The target is bacterial ferredoxin–NADP(+) reductase.

Target sequence: MWTRGRVIERIDWNDKLFSLRIAAELASFIPGQFIKLSQLQGDKRVARAYSLVNSPDKPYAEILAVAVEDGQLSPQLQHLAIGDEIDITPTATGFMTLDEIPKGELQGRHLWFLATGTAVGPFLSMLDTAEPWQRFEKIVLVYGVREAKDLAYLDKLKGYAAQYPNQFILCLAVTREKLDGALQCRIPDGLVSGEIERKVGLTLSAADSQVMICGNPGMISGAQAALLDKGLSKNLRRAPGQITVEKYW

Starting binder: MTKKEELLKDLIDDAFLVLAMSDDDDDKEDKKEKMKEIAEQWFKLMEENGISLSPSEFLKLFKKFTKDEDDPDNVKMVEDVILEVLKER

Every structure and outcome here comes from prediction, and none reflects a measured affinity.

## Variant 1

Leu17→Gln + Asp25→Arg leaves predicted binding essentially unchanged. In the binder's first helix, Gln17 keeps the leucine's contacts with target Phe34 and Ala49 and also reaches Lys36, so this spot seems to tolerate a neutral polar side chain. In the binder's loop, Arg25 loses a backbone hydrogen bond to target Lys234. The starting design remains the best so far.

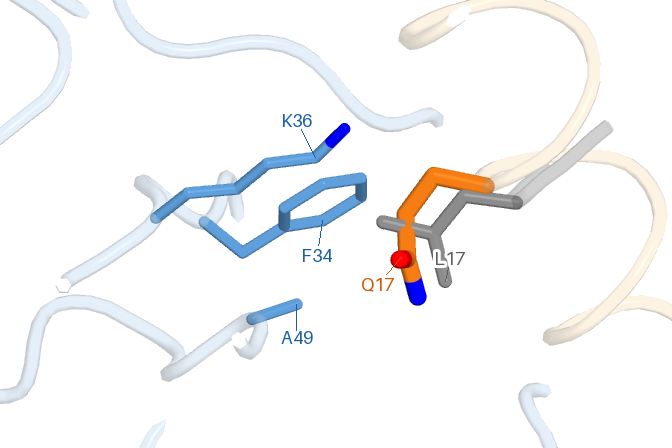
Leu17→Gln beside target Phe34, Lys36 and Ala49, with the old side chain gray, the new one orange and target residues blue. Throughout, dashed lines are the polar contacts of just the one model drawn; the text counts only contacts that most of the models share.

## Variant 2

With Asp30→Met + Lys34→Val, the modelled interaction gets much weaker. Both positions are in the binder's second helix, where Asp30 lay against target Leu236 and hydrogen-bonded to the Arg237 backbone, and Lys34 rested on target Phe95. Methionine cannot readily replace that hydrogen bond and valine is short, but without a reliable placement for the variant, either explanation is tentative.

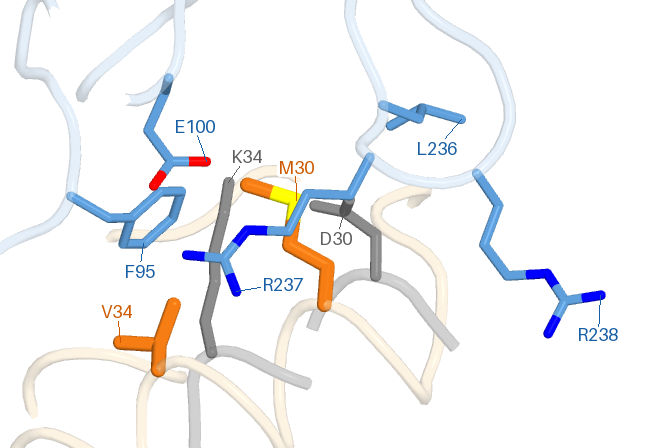
Asp30→Met + Lys34→Val with target Phe95, Leu236 and Arg237.

## Variant 3

Met21→Leu + Asp25→His + Lys34→Arg reduces predicted binding. Leu21 keeps the methionine's contacts with target Phe34, Glu246 and Lys247 and adds Trp249, while His25 preserves the backbone bond to target Lys234. Arg34 stays on target Phe95 and gains a salt bridge to Glu100, but comes close to Arg237. That repulsion may contribute, though no swap is tested alone.

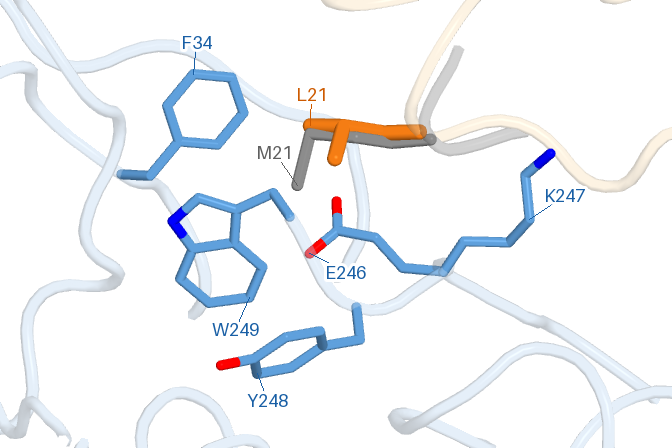
Met21→Leu among target Phe34, Glu246, Lys247 and Trp249.

## Variant 4

Predicted binding is about the same after Ala20→Tyr + Ile38→Leu + Leu45→Trp. The larger Tyr20 and Trp45 turn glancing contacts into packing against target Trp249 and Met1, respectively, while position 38 trades target Phe95 for Thr93. Extra aromatic bulk at the margins brings no net gain here, and the swaps are not kept.

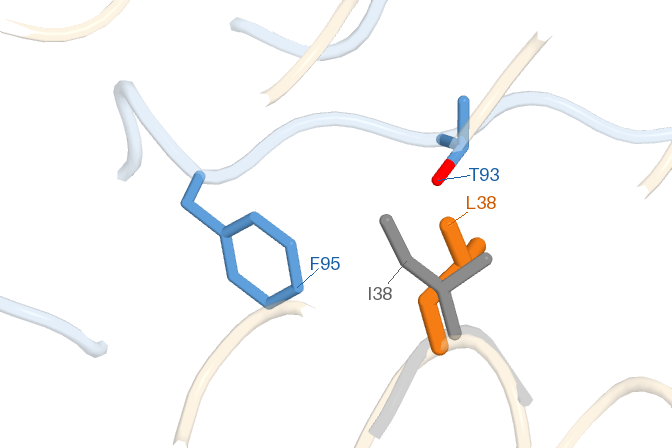
Ile38→Leu near target Thr93 and Phe95.

## Variant 5

Met21→Val + Asp23→Asn makes little difference to predicted binding. Val21 no longer reaches target Phe34 but holds the Glu246 contact and the backbone hydrogen bond to Lys247. Asn23 gives up the salt bridge to target Lys234, and binder Val18 loses target Phe95. Those contacts appear dispensable in this setting.

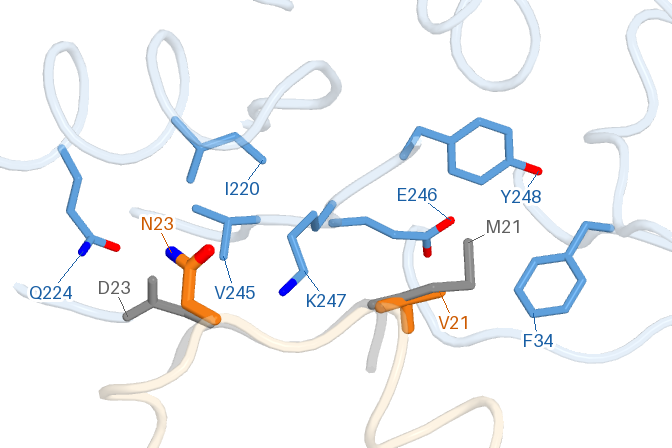
Met21→Val + Asp23→Asn with target Phe34, Gln224, Glu246 and Lys247.

## Variant 6

Glu29→Arg + Lys34→Arg greatly weakens the modelled interaction. The binder docks differently: Arg29 has no lasting contact where the glutamate touched target Arg238, and Arg34 leaves target Phe95 for Trp249 and the Lys247 backbone. Reversing a charge beside the target's Arg237 and Arg238 plausibly disfavors the original arrangement.

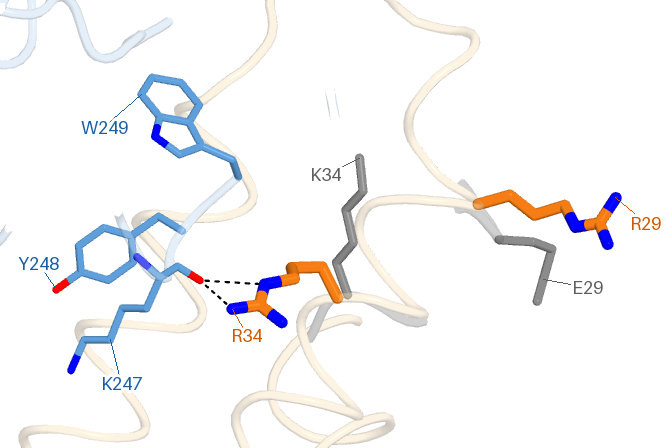
Glu29→Arg + Lys34→Arg, with the old binder laid onto the new pose and target Lys247, Tyr248 and Trp249 drawn.

## Variant 7

Predicted binding is weaker with Leu17→Phe + Ala20→Gln + Met21→His. Phe17 retains target Phe34 and Ala49 and adds Trp249, while Gln20 stays peripheral. His21 exchanges packing against target Phe34 and Glu246 for Trp249 and further hydrogen bonding to the Lys247 backbone. Neighboring rings may fit this surface poorly, although the contacts do not settle the cause.

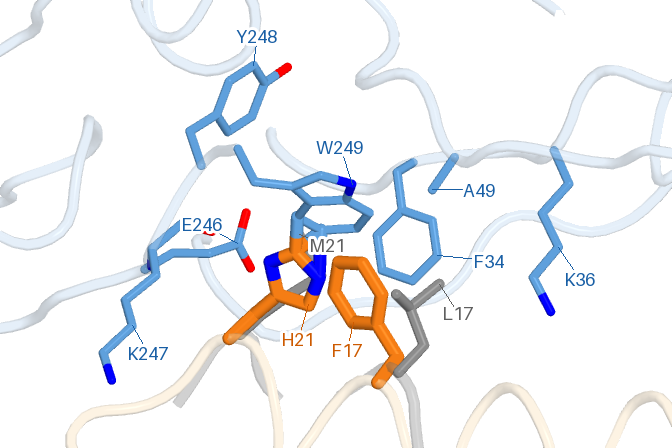
Leu17→Phe + Met21→His near target Phe34, Ala49, Glu246 and Trp249.

## Variant 8

Asp30→Val + Lys34→Trp sharply reduces predicted binding. Trp34 still meets target Phe95, but Val30 only grazes Arg237, having lost both the hydrogen bond to its backbone and the Leu236 contact. New packing from binder Leu17, Met21 and Asp23 does not compensate. Losing Asp30 is a suspect, as in variant 2, but position 34 changes both times.

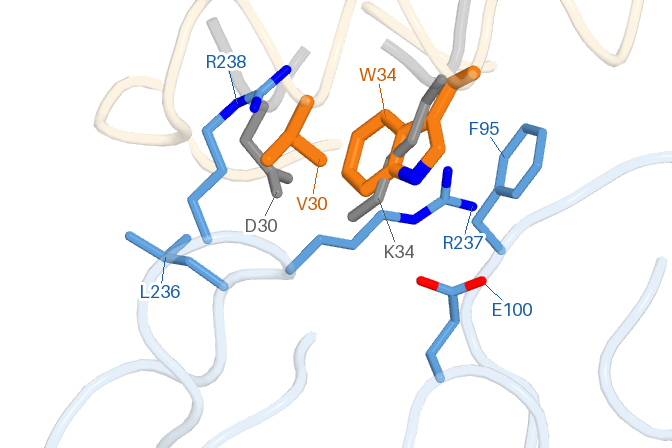
Asp30→Val + Lys34→Trp facing target Phe95, Leu236 and Arg237.

## Variant 9

Leu7→Phe + Lys34→Leu + Glu37→Asp leaves the modelled interaction about as strong as before. Phe7 takes over the contact with target Met1. Leu34 covers target Phe95 and also touches Arg237, suggesting that the lysine's charge is not essential. The shorter Asp37 preserves both the Phe95 contact and the salt bridge to Arg237. The starting design is still the best so far.

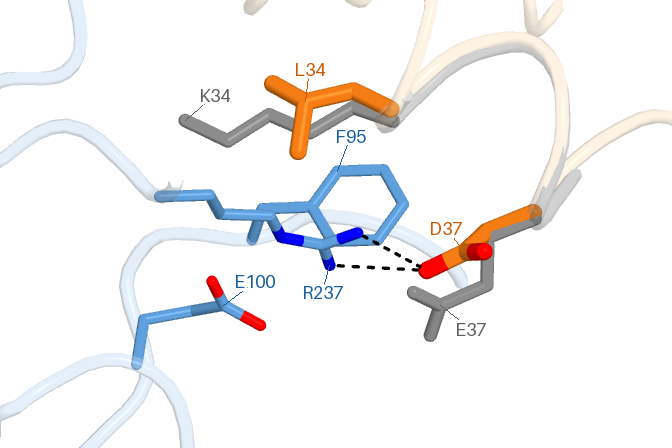
Lys34→Leu + Glu37→Asp beside target Phe95, Glu100 and Arg237.

## Variant 10

Met21→Arg + Ser22→Ala improves predicted binding. At the end of the binder's first helix, Arg21 keeps the methionine's packing and backbone bond, and adds a salt bridge to target Glu246 and a hydrogen bond to Ser51. Arginine seems well suited, with a long stem for target Phe34 and a charged tip for the polar groups nearby.

Ala22 retains the backbone bond to target Lys247, and the salt bridge to target Lys36 passes from binder Asp14 to Asp13. Arg21 is the likelier contributor, though it is not isolated. Both swaps carry forward in the new best design so far.

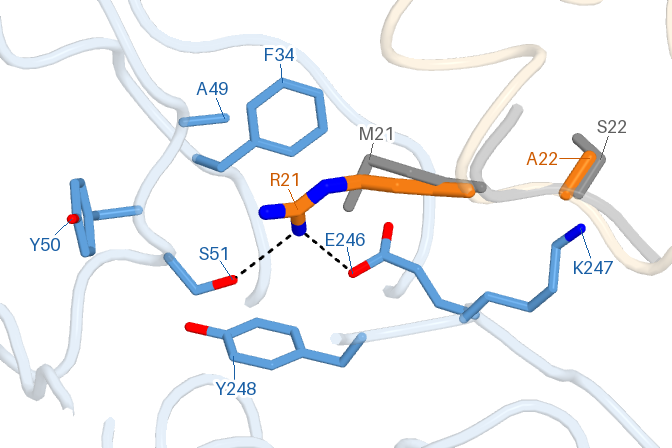
Met21→Arg + Ser22→Ala with target Phe34, Ser51, Glu246 and Lys247.

## Variant 11

Against this new baseline, Leu7→Tyr + Asp10→Asn + Glu33→Tyr leaves predicted binding unchanged. Tyr7 stays against target Met1. Asn10 keeps the hydrogen bond to the Met1 backbone, touches target Trp2 and hydrogen-bonds to Lys36, while Tyr33 settles against target Arg237. The added contacts bring no clear benefit, so the swaps are dropped.

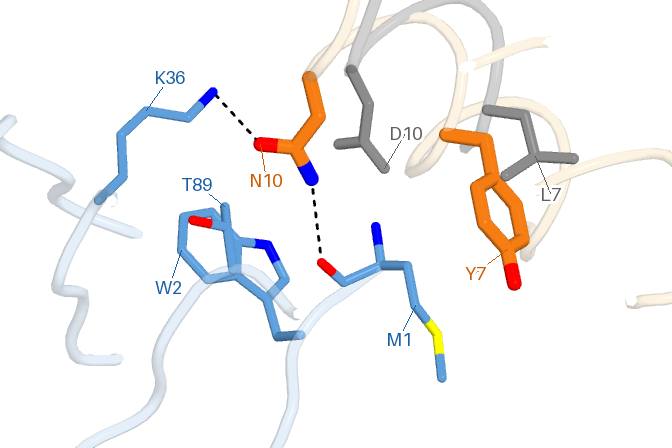
Leu7→Tyr + Asp10→Asn near target Met1, Trp2 and Lys36.

## Variant 12

The modelled interaction gets far weaker with Arg21→Ser + Lys34→Ser. Ser21 keeps only the backbone bond to target Lys247, losing Phe34, Ser51 and Glu246. Ser34 still touches target Phe95, though serine offers little nonpolar surface. The loss fits a useful role for Arg21, but shortening Lys34 may also count.

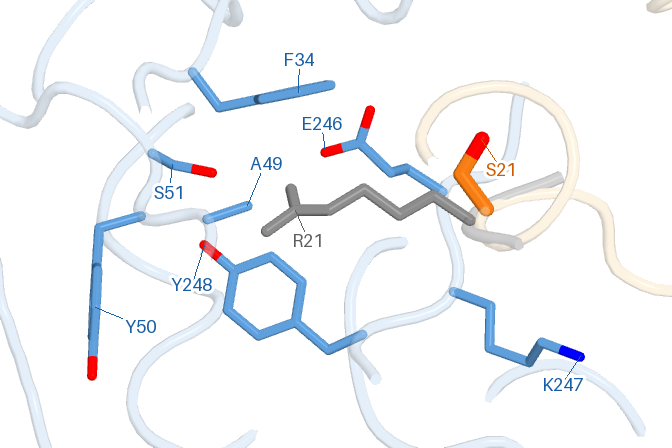
Arg21→Ser with target Phe34, Ser51, Glu246 and Lys247.

## Variant 13

Arg21→Ile + Asp27→Tyr + Lys34→Glu also lowers predicted binding greatly. The binder shifts, and Ile21 merely brushes the target's C-terminal residues. Tyr27 leaves target Leu236 and the Arg238 salt bridge for Pro217 and Tyr248, while Glu34 abandons target Phe95 to pair with Lys247. With so much rearranged, no single swap can be blamed.

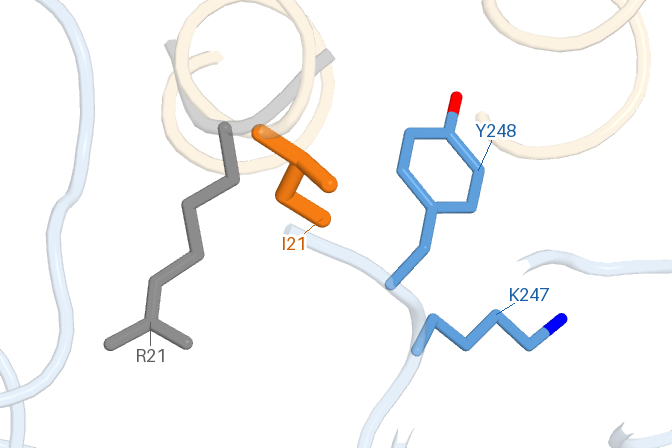
Arg21→Ile near target Lys247 and Tyr248, with the old binder laid onto the new pose.

## Variant 14

Leu17→Lys + Glu33→His + Leu45→Met gives weaker predicted binding. Lys17 loses target Ala49 and puts a positive charge near target Lys36, whose salt bridge moves from binder Asp13 to Asp14. His33 gains a hydrogen bond to target Arg237, and Met45 loses a faint contact with target Met1. Since neutral glutamine was tolerated at position 17, the charge is a plausible cause.

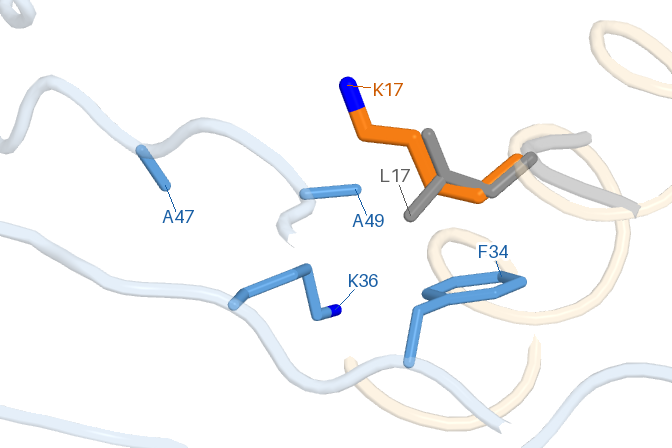
Leu17→Lys among target Phe34, Lys36, Ala47 and Ala49.

## Variant 15

After Leu17→Ile + Glu33→Ser + Ile38→Val, predicted binding is effectively unchanged. Ile17 meets target Phe34, Lys36 and Ala49 just as leucine did. Ser33 hydrogen-bonds to target Arg237, and Val38 touches Thr93 as well as Phe95. Binder Asp10 and Asp14 gain salt bridges to target Lys36, yet variant 10 remains the best design so far.

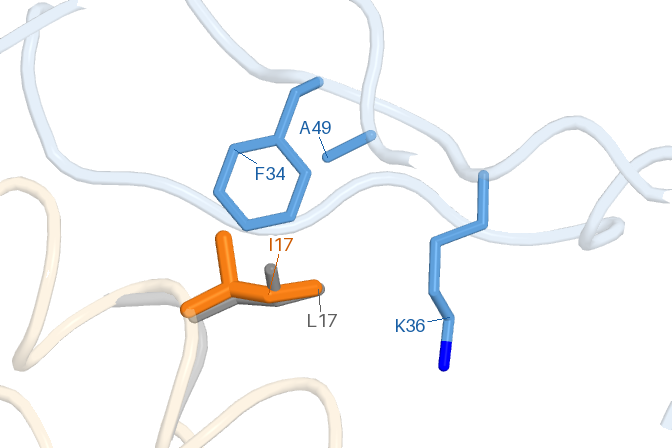
Leu17→Ile against target Phe34, Lys36 and Ala49.

## Variant 16

Predicted binding is much reduced by Arg21→Ile + Asp30→Met + Glu37→Phe. These hydrophobic swaps remove the side chains that paired with target Glu246, the Arg237 backbone and the Arg237 side chain, respectively. Losing polar anchors on both binder helices could explain the drop, but the variant's docking is too uncertain to assign new contacts.

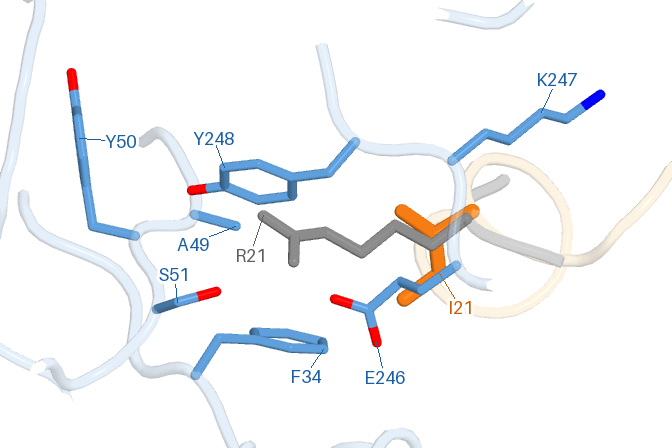
Arg21→Ile with target Phe34, Ser51 and Glu246.

## Variant 17

Asp23→Lys + Asp27→Pro makes the modelled interaction far weaker. In the best design so far, Asp23 contacts target Gln224, Lys234 and Val245, while Asp27 touches Leu236 and pairs with Arg238. The variant cannot be placed reliably. Lysine may be repelled by this basic patch, and proline both removes an acid and may distort the binder's loop.

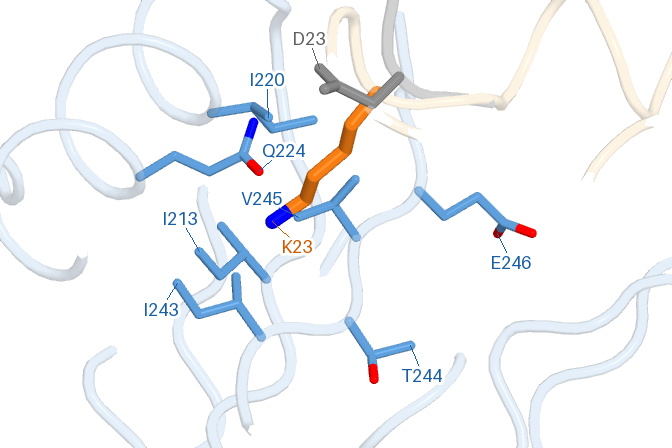
Asp23→Lys near target Ile220, Gln224 and Val245, with the variant laid onto the earlier design's pose.

## Variant 18

With Asp10→His + Leu17→Ile + Asp23→Ala, predicted binding is stronger. His10 keeps the hydrogen bond to the target's Met1 backbone, lies against Trp2 and hydrogen-bonds to Lys36. Binder Glu6 now engages target Met1, and Asp14 regains its salt bridge to target Lys36. Ile17 preserves the leucine's contacts, while Ala23 gives up the aspartate's polar bonds.

Asn10 made similar contacts without a gain, and Ile17 also appeared in a neutral variant, so the contacts do not reveal which swap matters. All three are kept.

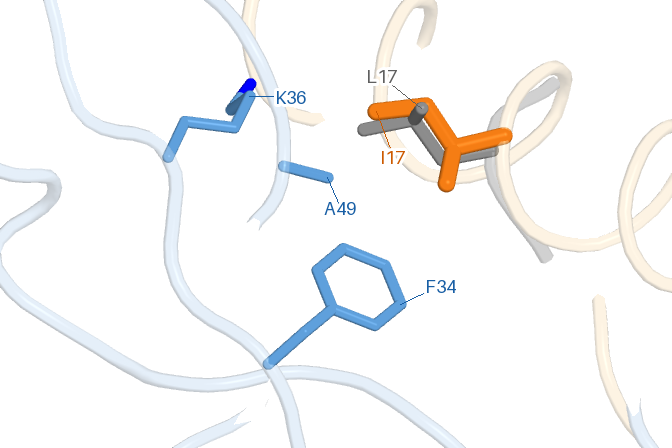
Leu17→Ile beside target Phe34, Lys36 and Ala49.

## What the predictions favor

Variant 18 is the best design overall, with a confidently modelled interface and stronger predicted binding than the start. It carries Asp10→His + Leu17→Ile + Met21→Arg + Ser22→Ala + Asp23→Ala.

Final binder: MTKKEELLKHLIDDAFIVLARAADDDDKEDKKEKMKEIAEQWFKLMEENGISLSPSEFLKLFKKFTKDEDDPDNVKMVEDVILEVLKER

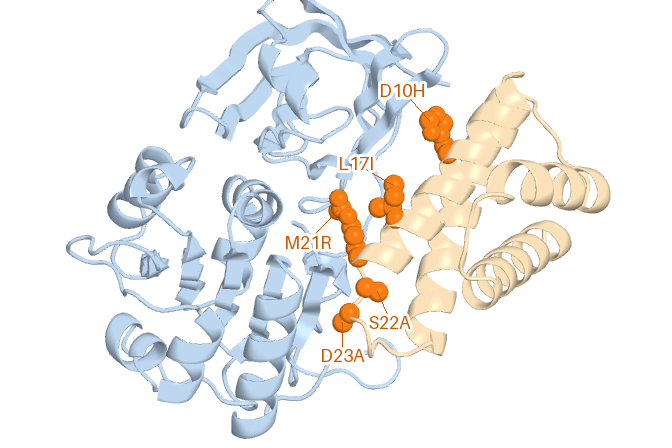
The final complex, with the target pale blue, the binder pale orange and side chains that differ from the start as orange spheres.

On the binder's first helix, the predictions favor arginine at 21, lying across target Phe34 and pairing with Glu246 while its backbone bonds to Lys247. Position 17 suits a medium-sized, uncharged side chain such as leucine or isoleucine; variants with phenylalanine or lysine there fare worse. A hydrogen-bonding residue at 10 and acids at 13 and 14 address the target's N-terminus and Lys36.

The binder's loop is best kept acidic across 24 to 27, facing target Lys234, Arg238 and Lys247, although Asp25 tolerates replacement. Alanine serves at 22 and 23.

On the second helix, the predictions favor Asp30 against the target's Arg237 backbone, an acid at 37 for the Arg237 side chain, and lysine or leucine at 34 and an aliphatic residue at 38 around target Phe95 and Thr93.

Because the swaps always come in combination, the cautions are inferences: avoid hydrophobic replacements for Asp30, serine or isoleucine in place of Arg21, loss of Asp27, and positive charges at 23 or 29. Extra contacts at 7, 20, 33 and 45, where they appear, bring no predicted gain.